The target was tail protein X from Gammaproteobacteria, possibly a single domain of it, and the binder was a 122-residue nanobody.

Target sequence: MRCNVRYRTKTGDMLDAICHVYYKGRPNATEAVLEANPFLAKVGPLLPEGTLIELPDLPSLEDKSTVVLWS

Starting nanobody sequence: QVQLVESGGGLVQAGGSLRLSCAASGRTSSIVTMGWFRQAPGKERDIVAAIAVSSGRTYYADSVKGRFTISRDNAKNTVYLQMNSLKPEDTAVYYCNAKVKREYEFDLENSWGQGTQVTVSS

This is the structural model for those sequences.
């Protein structure tokens, strides 16, 4: 069983920016995080300070094909 | 370190317009969000508008929607706040803010400018 990373927001945190940094620019990361944190959709794109966010593991899209060549 | 310098504040009549600018310097590649907060005397510093660098998504406080527009320079070093249809209740010190990622761990830190006064007379 795997526990998600939790992040507590600071003043001025936008969900898009949190997701971009944590998931290293993965597309659709914000949507995946909203599925794991359903009440955040009602909050809007800027999150109140102290909001607790679950950051689920998501499959990496960048690593899939390059591992084959290992160079 | 990121340094933020605001400009463009001043005195304006109700219904008028001002454009605030905020120039960022230093480790600007680490900036992930830029925005504007404001603080009136005796009140807490409140969010006005923000823009996420990676997505371009914007946020506006309800009190300024439709009147204020945040934008960012293509060079990614300067953010603007166009303020139209100004009201006396917009009177405040406006602070530029940048959210900055840390290099070796997941953390996002605030950096703040010194503030610029906006005064809207009735």

The site on the target comprised a loop from Lys10 to Met14, a helical stretch from Asp16 to Tyr22, and neighboring residues including Tyr7, Glu31, Pro45, Leu46 and Leu55. Numbering is sequential along each chain and follows no antibody scheme. All structures and binding effects described here were computational predictions, not measurements. Each variant was built on the running best, initially the starting nanobody, and compared with it.

## Variant 1

The binder's CDR2 received aspartate in place of Ile51, alanine in place of Ser55 and leucine in place of Tyr59. Ile51 had grazed the target's Met14, Ser55 had hydrogen-bonded to Asp16, and Tyr59 had rested against Pro45 and Leu46. The combination appeared unfavorable to predicted binding and was discarded. No reliable binding geometry emerged. Losing the serine hydroxyl or putting a charge at a hydrophobic position may have contributed.

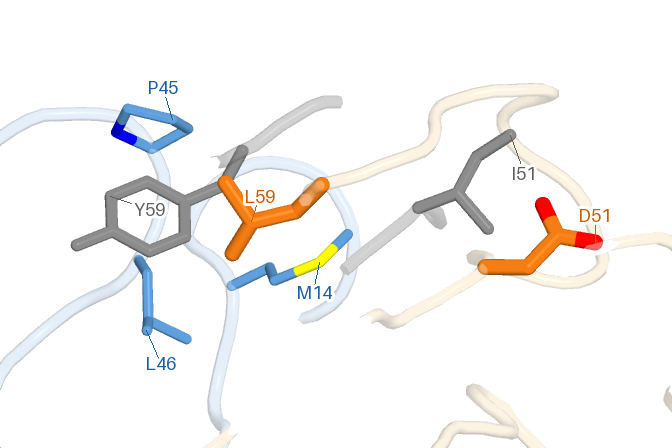
Leucine in place of Tyr59 and aspartate in place of Ile51, with old side chains in gray, new ones in orange, and target Met14, Pro45 and Leu46 in blue. In every panel, a dashed line is a polar contact in that particular model; the text counts only contacts that most of the models share.

## Variant 2

This variant had threonine in place of Val32 (CDR1), alanine in place of Ser54 (CDR2) and arginine in place of Asn110 (CDR3). Val32 had contacted the target's Ala17 and Val21, Ser54 had met His20, and Asn110 had hydrogen-bonded to the Thr11 backbone. Together, the substitutions shifted predicted binding sharply downward, and none was kept. The complex could not be modelled confidently. A hydroxyl facing nonpolar helix residues was one plausible cost, and a positive charge near the target's Lys10 another.

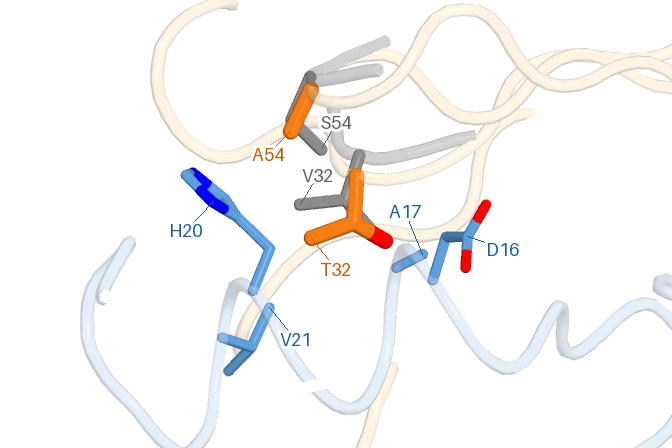
Threonine in place of Val32 and alanine in place of Ser54, with target Asp16, Ala17, His20 and Val21.

## Variant 3

CDR2 took proline in place of Ser54, which had touched the target's His20, and arginine in place of Ser55, the hydrogen-bond partner of Asp16. Against the running best, the pair won on predicted binding, and both were carried forward. Pro54 kept the His20 contact, while Arg55 formed salt bridges with Asp16 and Glu31; the binder's Arg57 gave up its own bridge to Asp16. The long cationic side chain probably suited this acidic patch, and proline may have stiffened the loop, though their contributions were not separated.

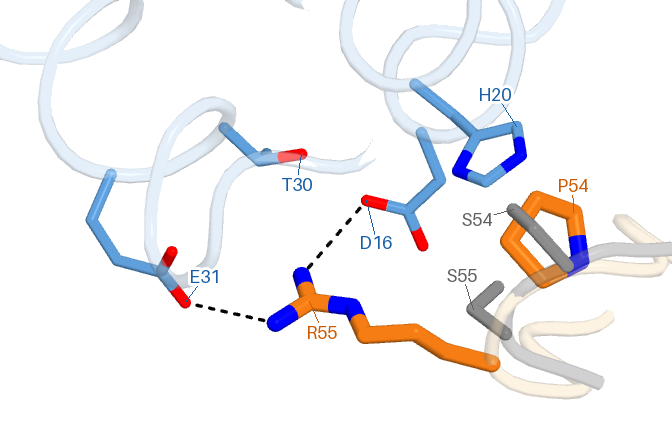
Arginine in place of Ser55 and proline in place of Ser54, with target Asp16, His20, Thr30 and Glu31.

## Variant 4

The substitutions were isoleucine in place of Thr58, which had lightly brushed the target's Met14 and Pro45, and leucine in place of Tyr59, which had lain against Pro45 and Leu46. The direction of predicted binding was steeply downward, and the pair was dropped. The binder's placement became uncertain. Leucine may have been a poor substitute for a flat ring, but it was not tested alone.

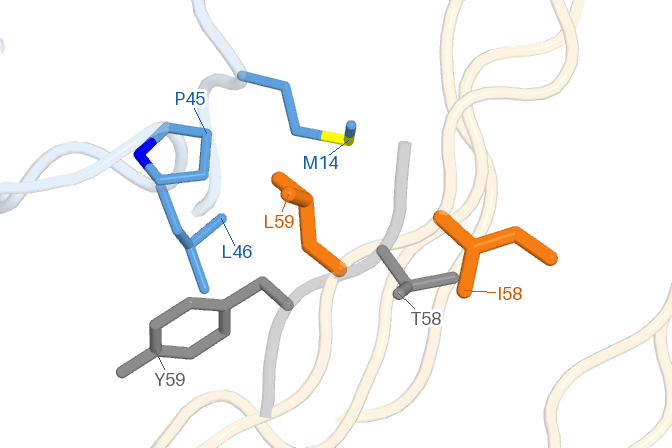
Leucine in place of Tyr59 and isoleucine in place of Thr58, with target Met14, Pro45 and Leu46.

## Variant 5

CDR3 received aspartate in place of Arg102, which had no consistent contact with the target. Benchmarked against the running best, the variant ranked about equally for predicted binding and was not adopted. Asp102 also stayed clear of the target, probably explaining why a charge reversal mattered so little.

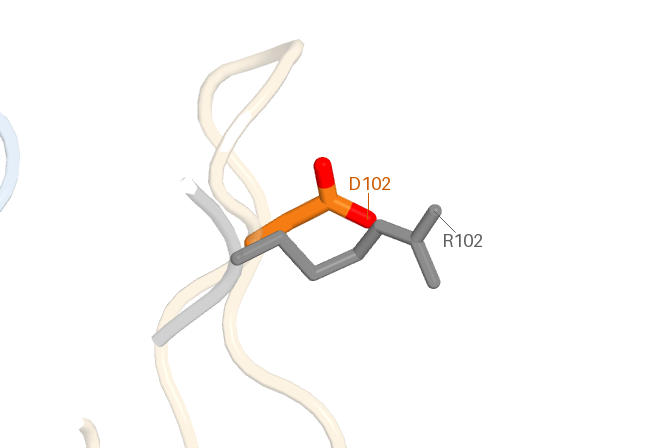
Aspartate in place of Arg102, with no target residue close enough to be drawn.

## Variant 6

This variant combined isoleucine in place of Val32, phenylalanine in place of Tyr59 and alanine in place of Phe106. Val32 had touched the target's Ala17 and Val21, Tyr59 had touched Pro45 and Leu46, and Phe106, in CDR3, had nestled among Tyr7, Val21, Tyr22 and Leu55. The set appeared highly unfavorable to predicted binding and was rejected. No dependable complex was obtained. Removing the ring from that hydrophobic cluster was a likely cause, although the more conservative substitutions could not be excluded.

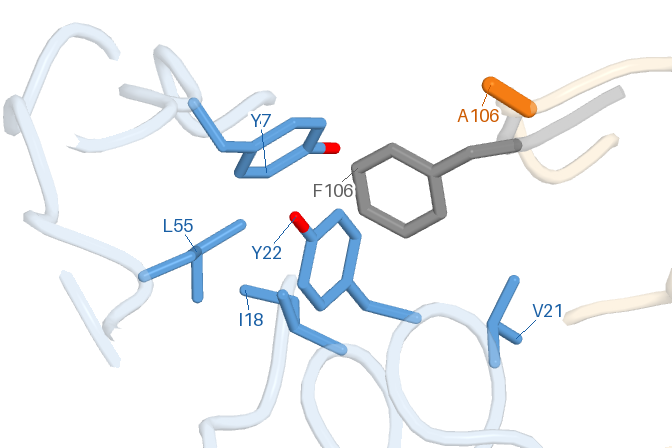
Alanine in place of Phe106, with target Tyr7, Ile18, Val21, Tyr22 and Leu55.

## Variant 7

The binder received valine in place of Thr33 (CDR1), tyrosine in place of Arg57 (CDR2) and aspartate in place of Arg102 (CDR3). Thr33 had contacted the target's Met14 and Arg57 its Pro45, while Arg102 had no regular partner. Placed in the running best, these substitutions shifted predicted binding favorably, and all were retained. Val33 stayed against Met14, Tyr57 settled against Asp16, and Arg55 added close packing to its salt bridge with Asp16. Asp102 remained out of contact and had been neutral alone, so the gain probably arose at position 33, 57 or both. Valine has threonine's shape without the hydroxyl, which may have suited the nonpolar methionine.

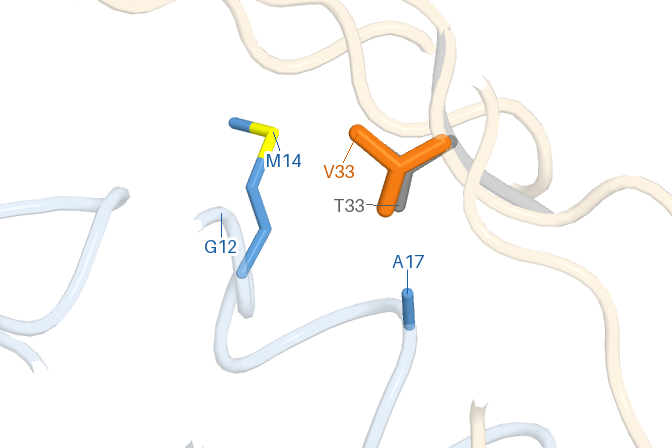
Valine in place of Thr33, with target Gly12, Met14 and Ala17.

## Variant 8

Threonine in place of Val33 and serine in place of Arg55 restored two starting residues. Val33 had lain against the target's Met14, and Arg55 had bridged Asp16 and Glu31. Against the running best, the variant lost heavily on predicted binding and was set aside. Its geometry was unresolved. The starting binder had accommodated both residues, but it also had Arg57 to pair with Asp16; here, neither position 55 nor 57 offered a positive charge, which may explain the loss.

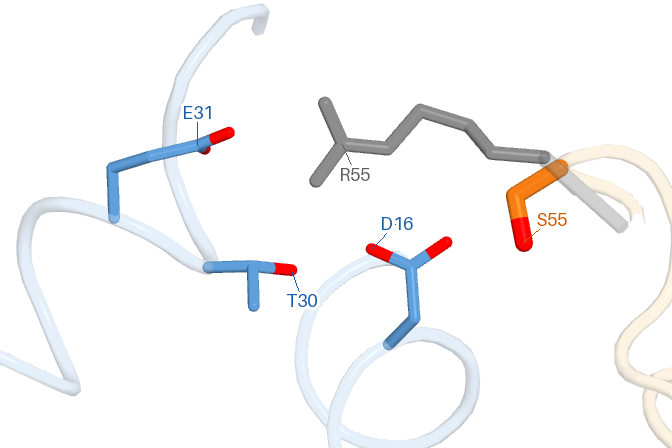
Serine in place of Arg55, overlaid on the earlier design's pose, with target Asp16, Thr30 and Glu31.

## Variant 9

The only substitution was tryptophan in place of Phe106, whose ring had sat among the target's Tyr7, Val21, Tyr22 and Leu55. Predicted binding moved downward, so phenylalanine stayed. Trp106 kept the other partners but lost Val21. Elsewhere, the binder's Tyr59 left Pro45 and its Asn110 lost the hydrogen bond to Thr11, while Tyr57 picked up the target's Leu69 and Trp70. The larger ring probably fitted less well and nudged the whole binder.

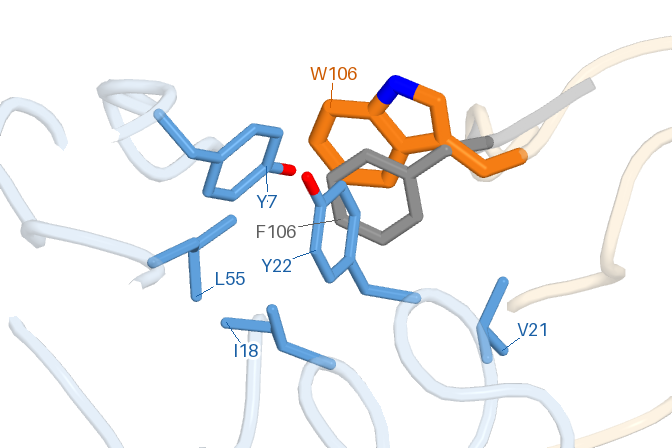
Tryptophan in place of Phe106, with target Tyr7, Ile18, Val21, Tyr22 and Leu55.

## Variant 10

This variant carried alanine in place of Val33, the neighbor of the target's Met14, and tyrosine in place of Arg55, the partner of Asp16 and Glu31. Compared with the running best, it ranked far lower for predicted binding and was discarded. No trustworthy arrangement was found. Alanine offers less surface to methionine, and tyrosine cannot form salt bridges; either might have been costly.

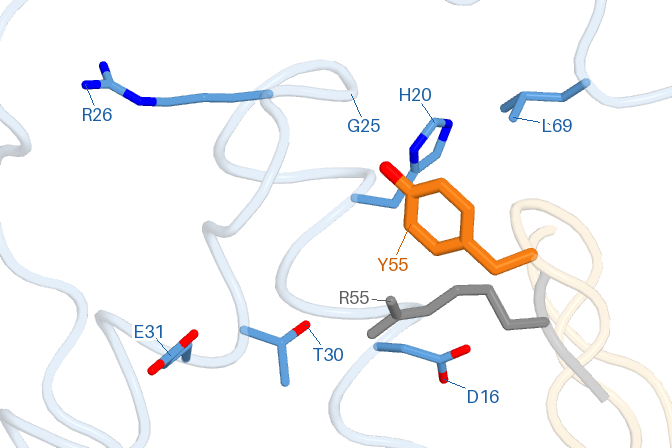
Tyrosine in place of Arg55, with target residues including Asp16, His20, Thr30 and Glu31.

## Variant 11

CDR3 took aspartate in place of Asn110, which had hydrogen-bonded to the backbone of the target's Thr11. The substitution appeared favorable to predicted binding and entered the running best. Asp110 only skimmed Thr11, and the binder's Tyr59 lost its contact with Pro45, so the contacts did not explain the gain. A longer-range attraction to the target's Lys10 was possible but unproven.

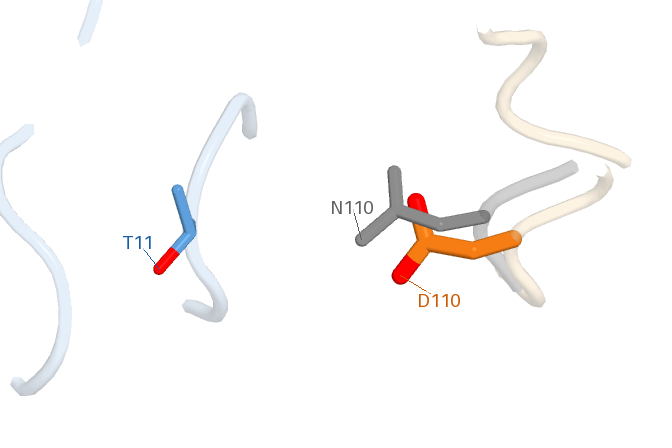
Aspartate in place of Asn110, with target Thr11.

## Variant 12

CDR2 received histidine in place of Tyr59, which by then rested only on the target's Leu46. The substitution left predicted binding about where it was, and tyrosine was retained. His59 made the same contact, suggesting that a smaller flat ring could cover this leucine equally well.

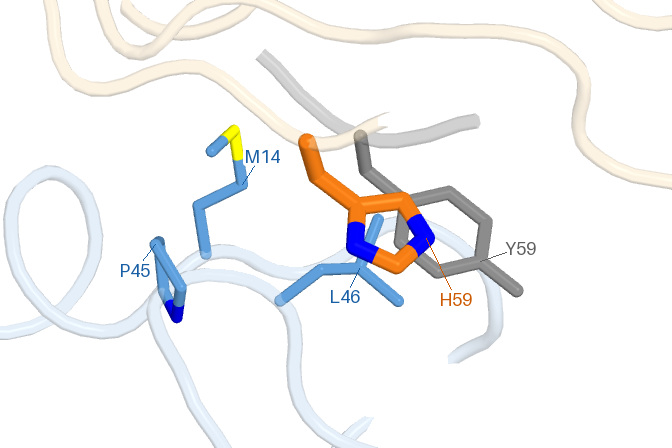
Histidine in place of Tyr59, with target Met14, Pro45 and Leu46.

## Variant 13

The single change was leucine in place of Arg55, which had packed against the target's Asp16 and paired with both it and Glu31. Against the running best, leucine lost by a wide margin on predicted binding and was rejected. The binder could no longer be positioned with confidence. This isolated the importance of Arg55 in this background, probably because a hydrocarbon side chain cannot satisfy the target's carboxylates.

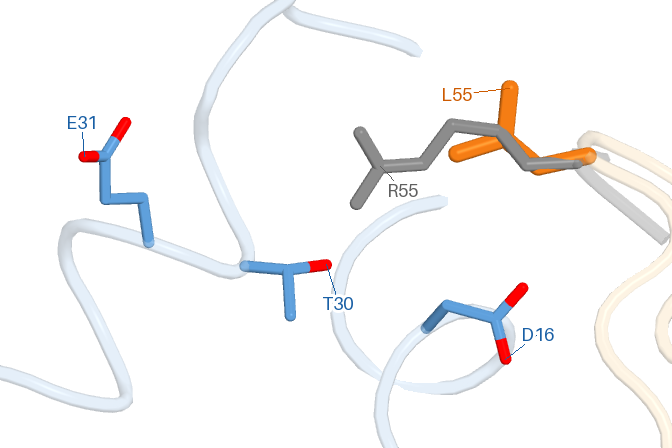
Leucine in place of Arg55, with target Asp16, Thr30 and Glu31.

## Variant 14

The substitutions were lysine in place of Pro54 and leucine in place of Lys99. Pro54 had touched the target's His20. Lys99, in CDR3, had lain along Gly12 and Asp13, hydrogen-bonding to the Thr11 backbone and forming a salt bridge with Asp13. Predicted binding fell steeply, and neither was kept. The model gave no convincing complex. Leucine could supply neither polar interaction of Lys99, a plausible cause, though losing the proline may also have mattered.

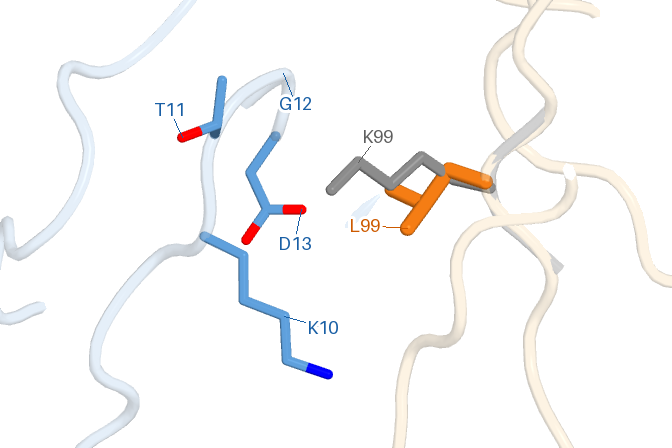
Leucine in place of Lys99, overlaid on the earlier design's pose, with target Lys10, Thr11, Gly12 and Asp13.

## Variant 15

CDR3 took arginine in place of Lys101, which had leaned on the target's Val21. Benchmarked against the running best, the variant ranked roughly level for predicted binding, and lysine stayed. Arg101 also touched Val21, probably because both residues offer a long aliphatic stem.

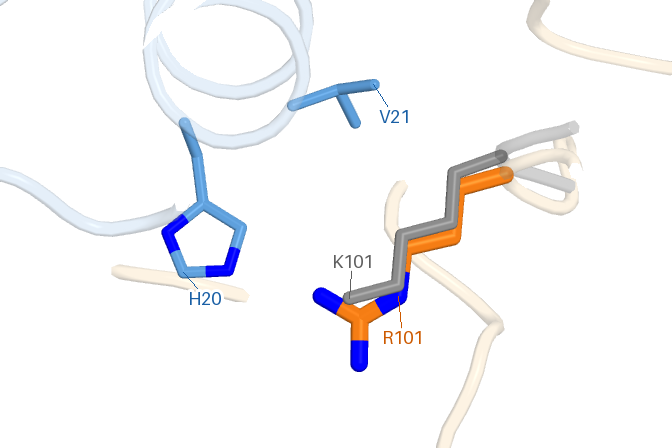
Arginine in place of Lys101, with target His20 and Val21.

## Variant 16

This variant had histidine in place of both Lys99 and Asp110. Lys99 had engaged the target's loop from Thr11 to Asp13, while Asp110 had only grazed Thr11. The pair appeared strongly unfavorable to predicted binding and was dropped. No well-defined complex resulted. Histidine, shorter than lysine and mostly uncharged, was unlikely to sustain the Asp13 salt bridge, and the previously favorable aspartate was removed as well.

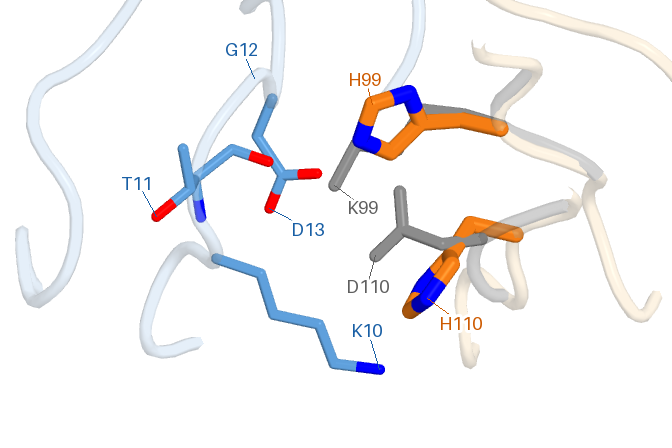
Histidine in place of Lys99 and Asp110, overlaid on the earlier design's pose, with target Lys10, Thr11, Gly12 and Asp13.

## Variant 17

CDR2 received serine in place of both Pro54, which had met the target's His20, and Arg55, which had bridged Asp16 and Glu31. These reversions shifted predicted binding markedly for the worse and were not adopted. The binding geometry was uncertain. As in variant 8, serine returned to position 55 without Arg57 beside it, probably leaving the acidic patch without a countercharge.

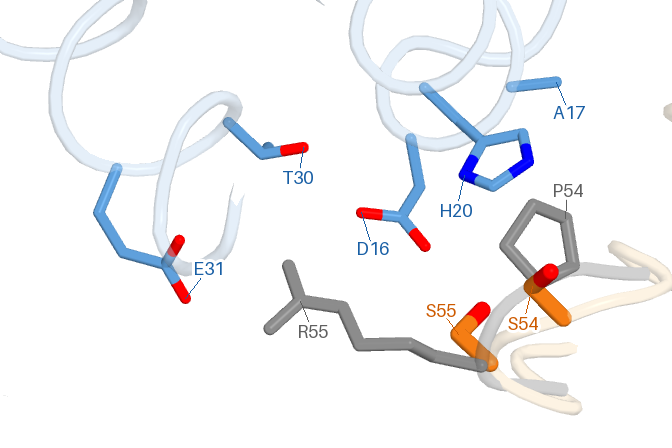
Serine in place of Arg55 and Pro54, overlaid on the earlier design's pose, with target Asp16, Ala17, His20, Thr30 and Glu31.

## Variant 18

The binder received glycine in place of Ala52 (CDR2) and phenylalanine in place of Leu108 (CDR3). Ala52 had contacted the target's Met14, and Leu108 had touched Val21 while its backbone hydrogen-bonded to Lys10. Against the running best, the pair lost badly on predicted binding and was discarded. Phe108 preserved both interactions and also reached Tyr7 and Ile18, whereas Gly52 scarcely met Met14. Glycine may have left a gap or loosened CDR2, or the ring may have crowded the interface despite its added contacts.

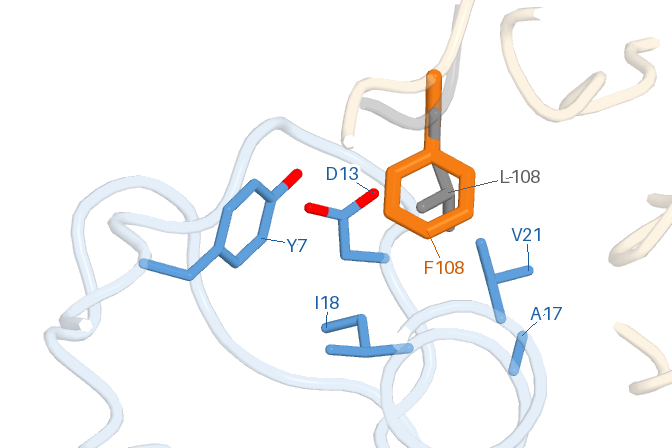
Phenylalanine in place of Leu108, with target Tyr7, Asp13, Ala17, Ile18 and Val21.

## Final design and target preferences

The best design overall was variant 11, which ranked far above the start for predicted binding and had a confidently modelled interface. It carried Val33, Pro54, Arg55, Tyr57, Asp102 and Asp110.

Final nanobody sequence: QVQLVESGGGLVQAGGSLRLSCAASGRTSSIVVMGWFRQAPGKERDIVAAIAVPRGYTYYADSVKGRFTISRDNAKNTVYLQMNSLKPEDTAVYYCNAKVKDEYEFDLEDSWGQGTQVTVSS

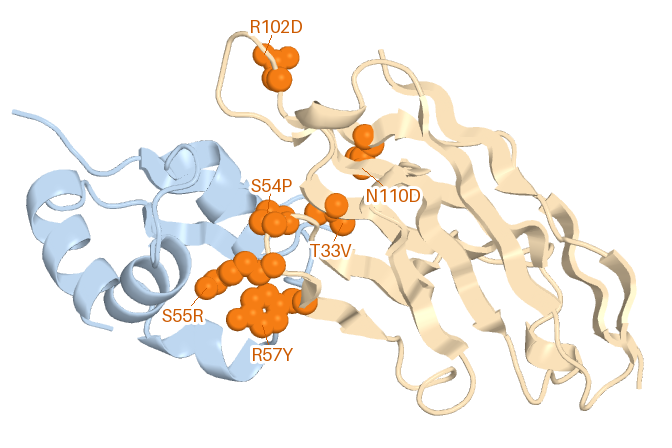
The final complex, with the target in pale blue, the binder in pale orange and side chains differing from the start as orange spheres.

The predictions favored positive charges facing the target's acidic residues. The clearest case was binder Arg55, spanning Asp16 and Glu31. Lys99 against Asp13 also appeared important, though it was never replaced alone. Binder Asp107 paired with the target's Lys10 but was not varied, and aspartate was preferred to asparagine at position 110 for reasons that remained unclear.

The predictions also favored closely fitted nonpolar side chains. Binder Phe106 occupied the cluster of Tyr7, Ile18, Val21, Tyr22 and Leu55, with Val32 and Leu108 also covering Val21. Val33 and Ala52 lay against Met14, and Pro54 against His20, although their individual contributions were not isolated. Framework Phe37 and Ile47, left unchanged, contacted Thr11 and Leu46. There was latitude for tyrosine or histidine at binder position 59, lysine or arginine at 101, and either charge at 102.

The predictions argued against removing the positive charge at binder position 55 and against enlarging Phe106 to tryptophan. Less directly, they cautioned against replacing Lys99, trimming the side chains facing Met14 or the hydrophobic cluster, and adding bulk at position 108.